# Designing a minibinder for a Schistosomatidae EF-hand protein

The starting design is a 93-residue minibinder, a short strand followed by three helices, set against an EF-hand domain-containing protein from Schistosomatidae.

Target sequence: MLEEFIKAYLHVCSDGDLVAERHELVDYCKKKNLDQNLVQQWIDRFDVDKDDQITIEEFCRALGLNQSEMCVEKIQRSKVNVASTPKPSKDFEIILSKMSPQAEYDITEHVRELMGDLKEFKQSEIKEISNKLKQYLDETYDRVWQVIILNGSYCMNFSHEPFKALHFKYGPNIFLLWRTPKG

Starting design: SGSYVFQSDKEMYEYFYKELKKDLKRVEKAEKENKDDKKLVRLYKIEKEAVKDAIEAAKEALKKGGNTDPNEFISKLQDAQMMDAASNRLKNQ

Computed backbone of the complex, before any changes:
Amino acid sequence: MLEEFIKAYLHVCSDGDLVAERHELVDYCKKKNLDQNLVQQWIDRFDVDKDDQITIEEFCRALGLNQSEMCVEKIQRSKVNVASTPKPSKDFEIILSKMSPQAEYDITEHVRELMGDLKEFKQSEIKEISNKLKQYLDETYDRVWQVIILNGSYCMNFSHEPFKALHFKYGPNIFLLWRTPKG
Amino acid sequence: SGSYVFQSDKEMYEYFYKELKKDLKRVEKAEKENKDDKKLVRLYKIEKEAVKDAIEAAKEALKKGGNTDPNEFISKLQDAQMMDAASNRLKNQ
Repeated sequence: MLEEFIKAYLHVCSDGDLVAERHELVDYCKKKNLDQNLVQQWIDRFDVDKDDQITIEEFCRALGLNQSEMCVEKIQRSKVNVASTPKPSKDFEIILSKMSPQAEYDITEHVRELMGDLKEFKQSEIKEISNKLKQYLDETYDRVWQVIILNGSYCMNFSHEPFKALHFKYGPNIFLLWRTPKG
Repeated sequence: SGSYVFQSDKEMYEYFYKELKKDLKRVEKAEKENKDDKKLVRLYKIEKEAVKDAIEAAKEALKKGGNTDPNEFISKLQDAQMMDAASNRLKNQ
């Protein structure tokens, strides 16, 4: 829901007027062969002033997103980047990344440092690692990060986070990292 | 808060099922306490639906024994957290 709306909003606001009108969202849905009822759902949820327009200010204020972050995300989504940065170690299986290649590398290297050469830890050791990882993310990549370390299964088909997220597998553990806006 | 470790998908679903039910009650209380602020009430209603969707995803996963791939649940949890941040930001302005 939110990610599909973000894609639609960024598409129809291509010239920086920062206003998505109902008819533009309808045209987007027709072009993408999406359910037309999505437009009414988006208007019902995000058109705070009930003028059949959704300004980026209304959207960002309602969701706690920074307008600068939305503009940066739009630029990155429109480019094919040739990465010159080093890739994460082969021991990491990247599941989803909404981070720059440099941040992806830096975060996975930090996890390697926290865990050392051992990929199997007791519950208390993993908890300490999770707390240190959250502290690192909050200090380095702006607050507020959520960190889940899960010994289980995970397969991502779609991301619903519009901005900062990194999900990967390292040893038996799945790391789910995402940033929520500060409230 | 914000840092969690789980030894199974089932443990994760059980934990968040209980926490999200508490969150739903908190949002319902906040909506009543701010009933005169129409914009804030609208955000709380959206947040409630996101929280309910996450609760239902966890509940359905637990009905299947808790071994269900967490993609759907994690996406709904993220949506609920994003909406909670939005509501808090508007409340504090």

The binder's strand pairs with the target's sheet along V147, I149 and N151. Helix 1 lies beside it, helix 2 reaches target R45 to K50, and helix 3 runs across target L176 and W178 toward A62 and L63. All structures and outcomes here come from prediction, not measurement, and real binding may differ.

## The edge strand and helix 2

The first variant is Y4→V. The tyrosine pairs its backbone with target V147 and I149 and rests against I148. The variant scores below the starting design. Valine keeps the pairing but loses I148, suggesting that a larger side chain is needed to reach it.

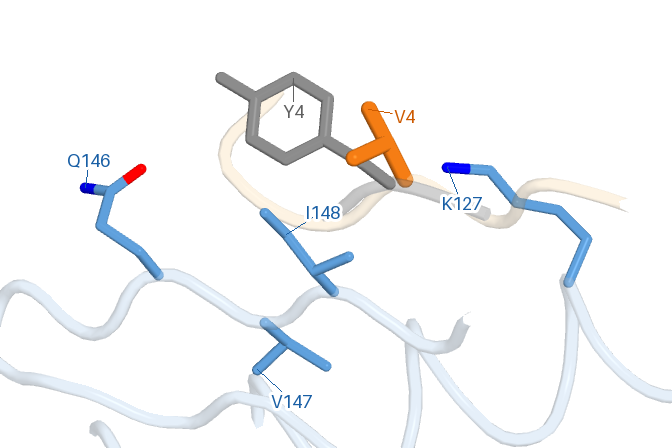
Y4→V near target V147 and I148, with the old side chain gray, the new one orange and target residues blue. Dashes in these pictures mark polar contacts in a single prediction; the text follows the consensus of the predictions, so the two can differ.

R42→K and L43→I come together. The arginine hydrogen-bonds to the backbone of target D44 and sits near the like-charged K50, while the leucine touches target A62. The pair is predicted to be tolerated, scoring level with the start. The lysine turns to target V48, the isoleucine finds no lasting partner, and binder R89 leaves target G64. The old contacts seem dispensable.

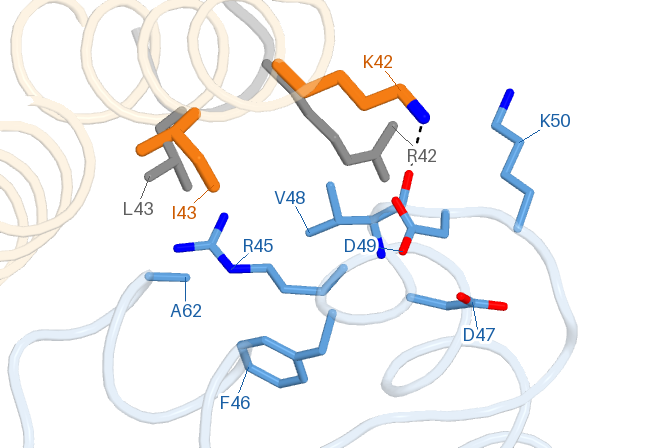
R42→K and L43→I with target V48, K50 and A62.

## Helix 3 across the target's sheet and loops

A85→E and R89→T replace an alanine lying against target P181 and an arginine bonded to the backbone of target G64 and K182. This variant scores far below the start. The glutamate keeps P181 and bonds to the backbone of G183, but the threonine only grazes G183, and binder N88 loses it. Either the lost reach or an acid near the target's C-terminus could be responsible.

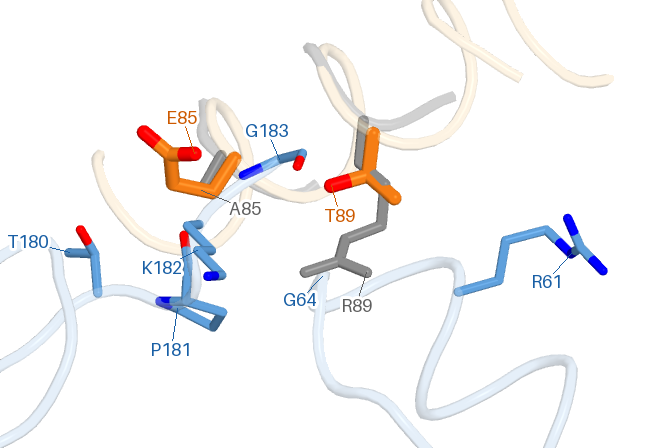
A85→E and R89→T with target G64, P181, K182 and G183.

S75→E replaces a serine that only brushes target F158 and H160. It is predicted to be advantageous and becomes the running best. The glutamate lies along target F158, S159 and H160, hydrogen-bonding to both the backbone and side chain of S159. Its length probably lets it grip a loop that serine could hardly reach.

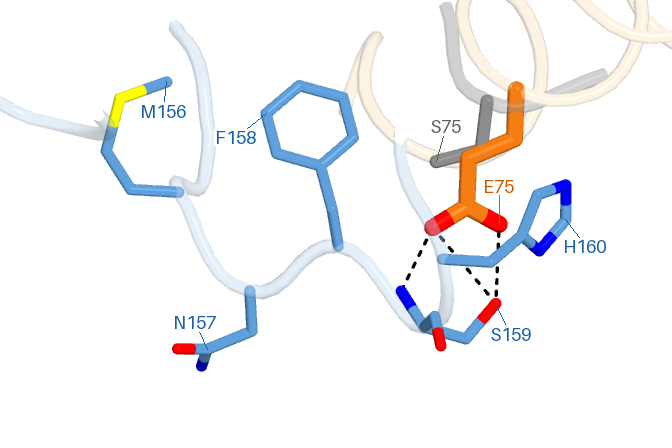
S75→E beside target F158, S159 and H160.

Next are A57→S, at a position with no regular target contact, and N71→S, where the asparagine touches target C155 and F158 and bonds to the backbone of N157. The variant scores above the running best, and both replacements are carried forward. The pose shifts: S71 keeps the N157 bond, binder P70 meets target M156, and binder M82 meets target F163. A smaller residue at 71 may let the helix settle, though S57 could also contribute.

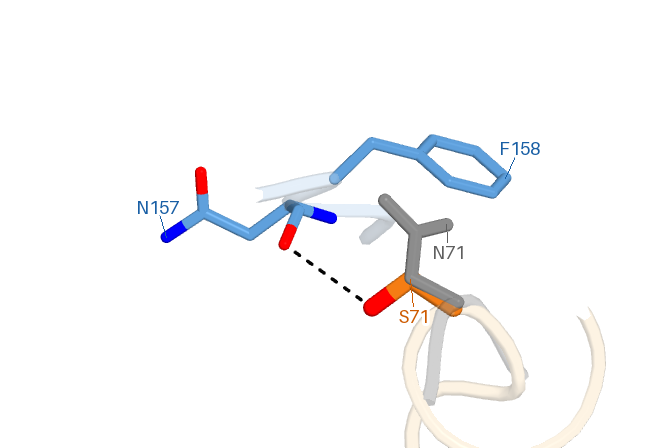
N71→S with target N157 and F158, the old binder overlaid on the new pose.

I74→L and M82→Q alter two hydrophobic contacts, the isoleucine's with target F158, L176 and W178 and the methionine's with target F163. The combination is predicted to be severely damaging. Leucine misses W178, glutamine merely skims P181, and binder S71 loses target N157. Poorer hydrophobic packing is a likely cause, but the share of each replacement is unknown.

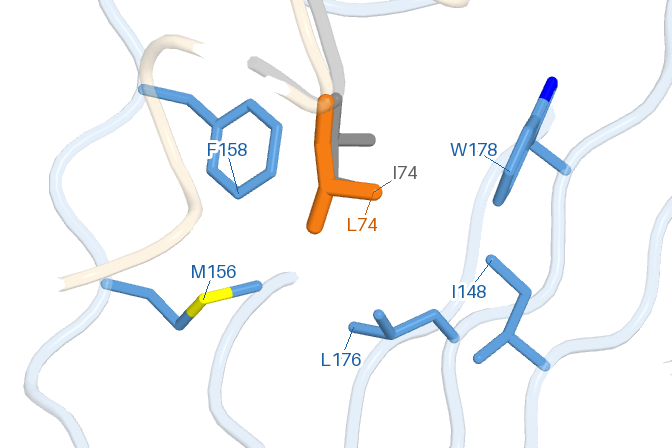
I74→L among target F158, L176 and W178.

M82→Y changes the same F163-facing methionine on its own. It scores about even with the running best, which stays in place. The ring lies against target P162, T180 and P181, and the tyrosine bonds to the backbone of R179. The site apparently has room for another large, mostly nonpolar side chain.

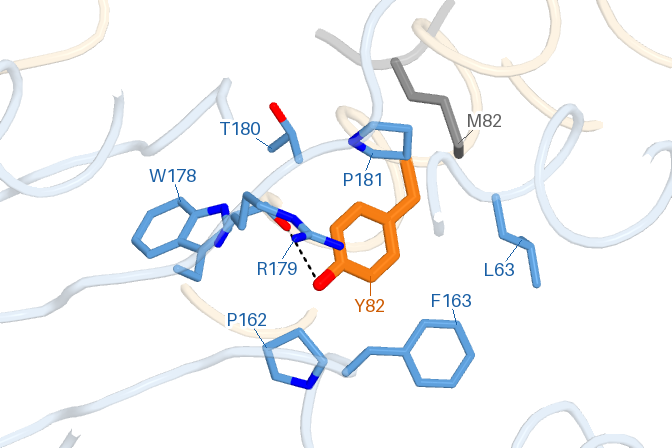
M82→Y with target P162, F163, R179 and P181.

M12→D and E75→T replace helix 1's contact with target L150 and the glutamate holding target F158 to H160. The variant scores far below the running best. It cannot be placed on the target with confidence, so its contacts cannot be read. A charge in a nonpolar spot and a shorter reach at 75 are both plausible causes.

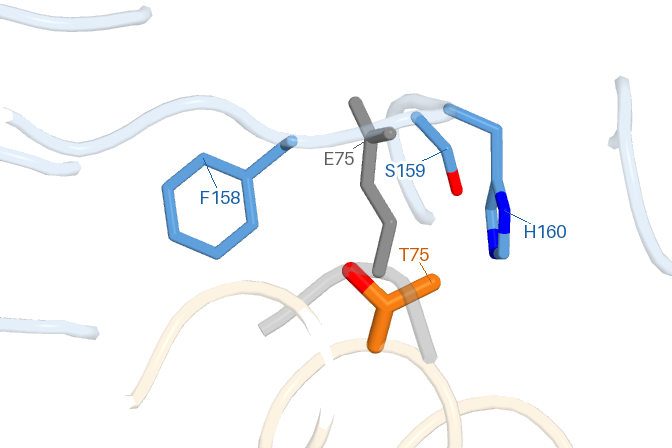
E75→T near target F158, S159 and H160.

I74→Y acts alone on the isoleucine nestled among target F158, L176 and W178. The prediction is that it is highly damaging. Tyrosine keeps F158 and L176 and reaches I148, but loses W178, while binder S71 comes off F158. The pocket seems to favor isoleucine's compact shape over a long ring with a polar tip.

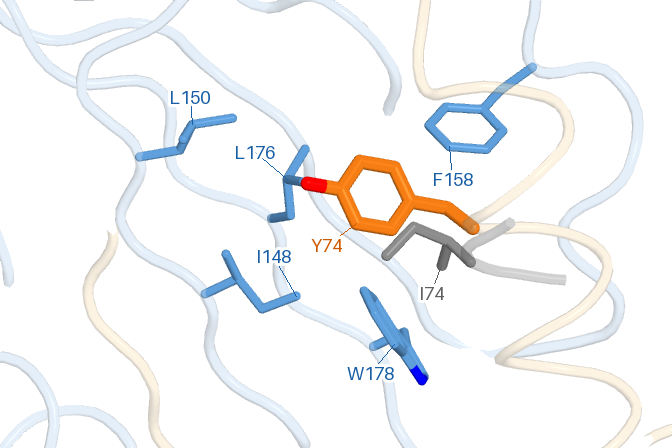
I74→Y with target I148, F158, L176 and W178.

In F16→D and Q81→T, the phenylalanine rests on target I148, and the glutamine spans target Q146, W178 and T180 with a hydrogen bond to W178. Together they score well below the running best, a large drop. Aspartate makes no lasting contact, and threonine retains only the W178 bond. Both uncover part of the target's sheet, and either may account for the loss.

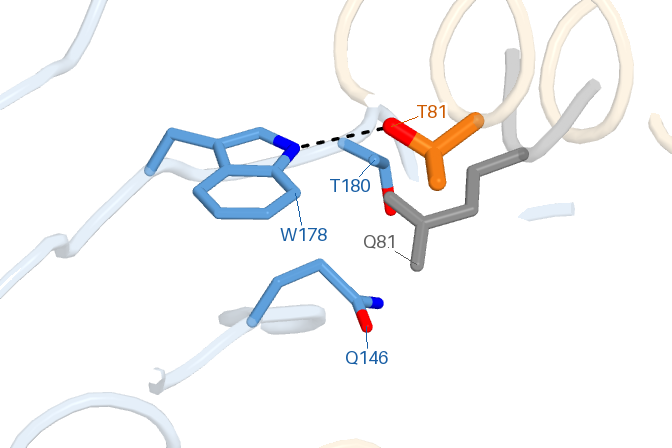
Q81→T with target Q146, W178 and T180.

L43→Y changes a leucine that by now has no regular target contact, and S71→P a serine that touches target F158 and bonds to the backbone of N157. The pair is predicted to be strongly damaging. Tyrosine reaches target A62 and proline touches C155 and F158, but the N157 bond is gone. Proline cannot donate a hydrogen bond, which may explain the result, although the tyrosine's effect is not isolated.

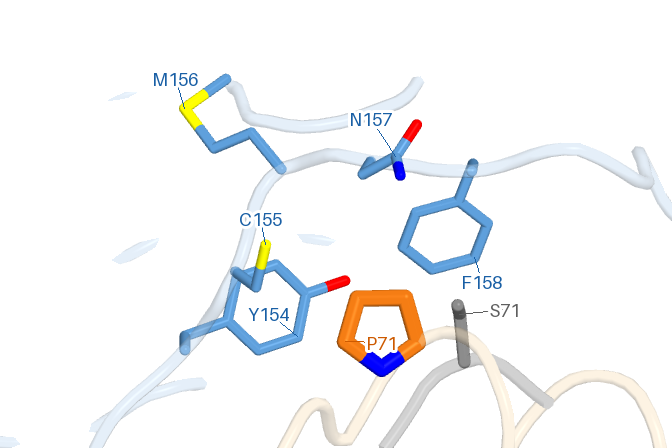
S71→P beside target C155, N157 and F158.

## Helix 1 and the target's loop from Y154 to F163

D9→T replaces an aspartate that touches target G152 and S153 and bonds to the S153 backbone. This variant scores above the running best and takes its place. Threonine contacts target L150 and Y154 and hydrogen-bonds to Y154, while binder D79 gains a bond to target H160. An uncharged residue with both a methyl and a hydroxyl probably suits this partly hydrophobic spot.

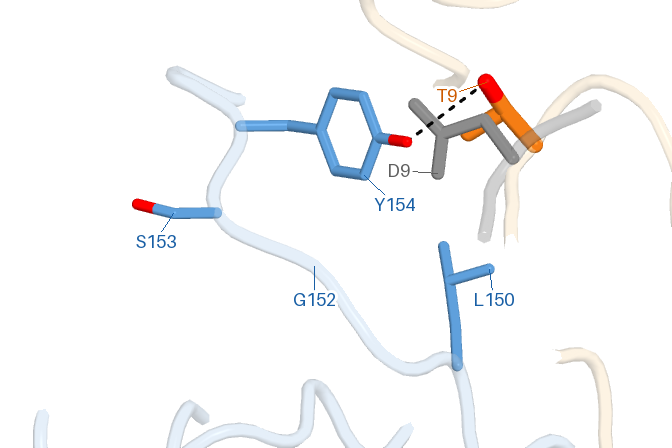
D9→T with target L150, S153 and Y154.

E75→W and Q78→E replace the glutamate bonded to target S159 and a glutamine that bonds to target E161 and touches F163 and W178. The variant falls far below the running best. The pose shifts, with tryptophan reaching target H11 and K32, the S159 bonds lost, and E78 keeping only W178. The bulky ring may displace the helix, and the new acid may be repelled by E161.

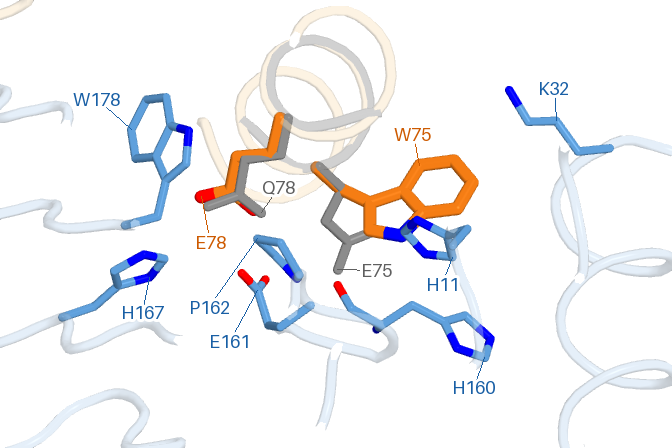
E75→W and Q78→E with target H11, K32, E161 and W178, the old binder overlaid on the new pose.

M12→K changes a methionine now only lightly touching target I148, and D79→N an aspartate bonded to target H160. The two are predicted to be very damaging, and no reliable bound arrangement emerges. Both variants with a charge at 12 end this way, hinting that the methionine supports the fold or interface, though each carries a second replacement.

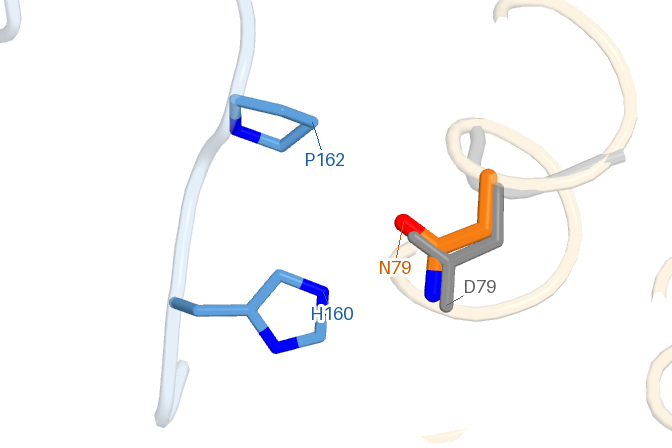
D79→N near target H160 and P162, the variant overlaid on the earlier design's pose.

## The strand pairing and the surrounding contacts

Y4→F revisits the tyrosine on target I148, alongside A61→K at a position away from the interface. The variant is predicted to be tolerated, and the running best is unchanged. Phenylalanine keeps both the backbone pairing and I148, and the lysine finds no partner. Taken with the valine result, this suggests that the ring matters and the hydroxyl does not.

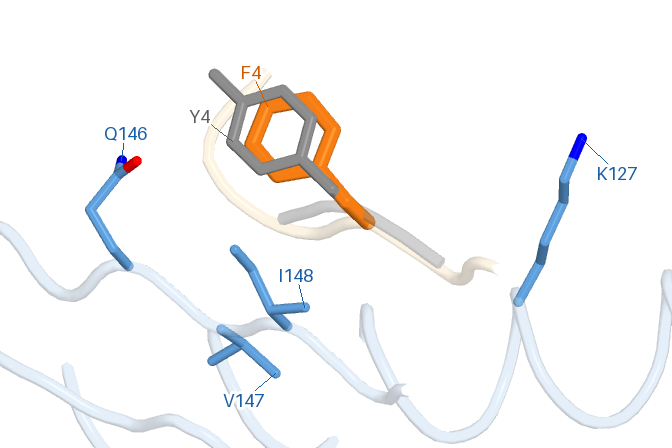
Y4→F near target V147 and I148.

Q7→N shortens a glutamine that grazes target Q123 and N151, while K39→E reverses a lysine that touches target V48 and forms a salt bridge with D49. The score is essentially unchanged, and neither is kept. Asparagine stays marginal, glutamate loses the lysine's contacts, and binder D79 releases target H160. The salt bridge is probably exposed to water and worth little.

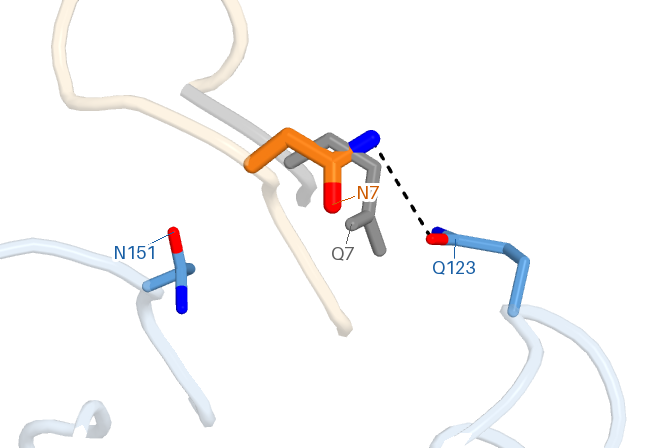
Q7→N beside target Q123 and N151.

E75→G removes the side chain that lies along target F158 to H160 and bonds to S159. The result scores below the running best. Glycine only brushes H160, and binder T9 loses a hydrogen bond to target Y154. This supports the glutamate's role as an anchor, though glycine may also loosen the helix.

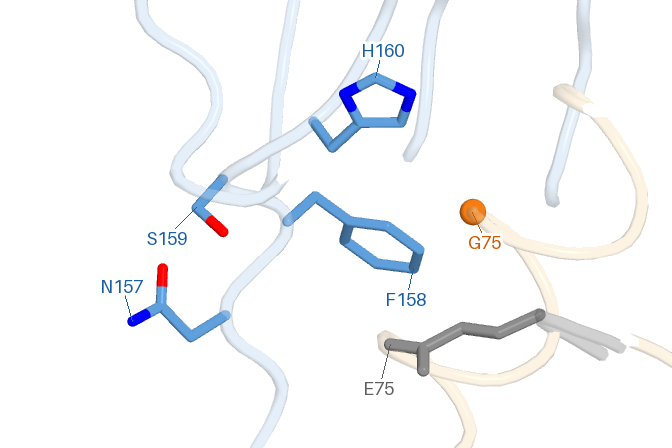
E75→G with target F158, S159 and H160.

F6→T replaces a phenylalanine that covers target I148 and pairs its backbone with I149 and N151. It is predicted to be damaging. Threonine makes only glancing contact with I149 and L150, and pairing also frays at binder G2 and Y4. The ring appears to hold the whole strand in place.

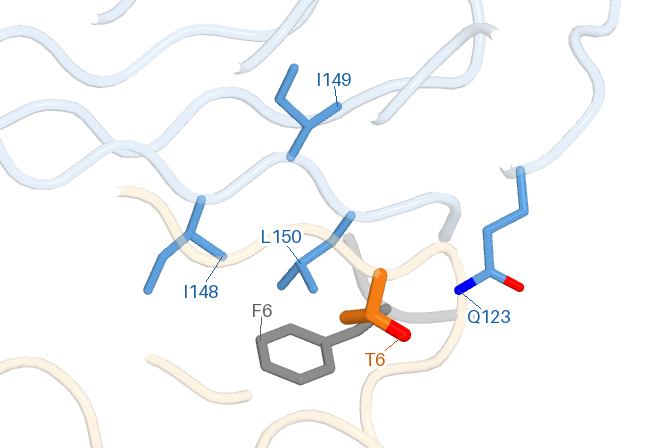
F6→T with target I148, I149 and L150.

## What this target wants

The best design carries D9→T, A57→S, N71→S and S75→E. It scores far above the start, and its interface is predicted with confidence.

Final design: SGSYVFQSTKEMYEYFYKELKKDLKRVEKAEKENKDDKKLVRLYKIEKEAVKDAIESAKEALKKGGNTDPSEFIEKLQDAQMMDAASNRLKNQ

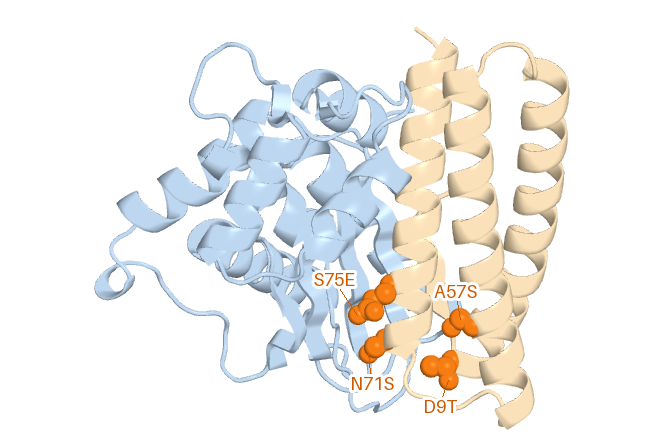
The final complex, with the target pale blue, the binder pale orange and side chains that differ from the start as orange spheres.

The predictions favor a binder strand paired along target V147 to N151, with aromatic rings at binder positions 4 and 6 covering target I148. They favor isoleucine at 74, against target F158 and L176, and a large, mostly nonpolar residue at 82. Along the target's loop, they favor threonine at 9 for Y154, a small hydrogen-bond donor at 71 for N157, and glutamate at 75 for S159. Binder F16, Q78 and Q81 also cover the sheet and seem worth keeping, although they are changed only in pairs. Helix 2's contacts near target V48 and D49 appear to matter little.

The clearest things to avoid are small side chains at 4 and 6, tyrosine at 74 and glycine at 75. On the weaker evidence of paired replacements, the predictions also disfavor charge at 12 or 16, proline at 71, threonine or tryptophan at 75, and glutamate at 85 combined with threonine at 89.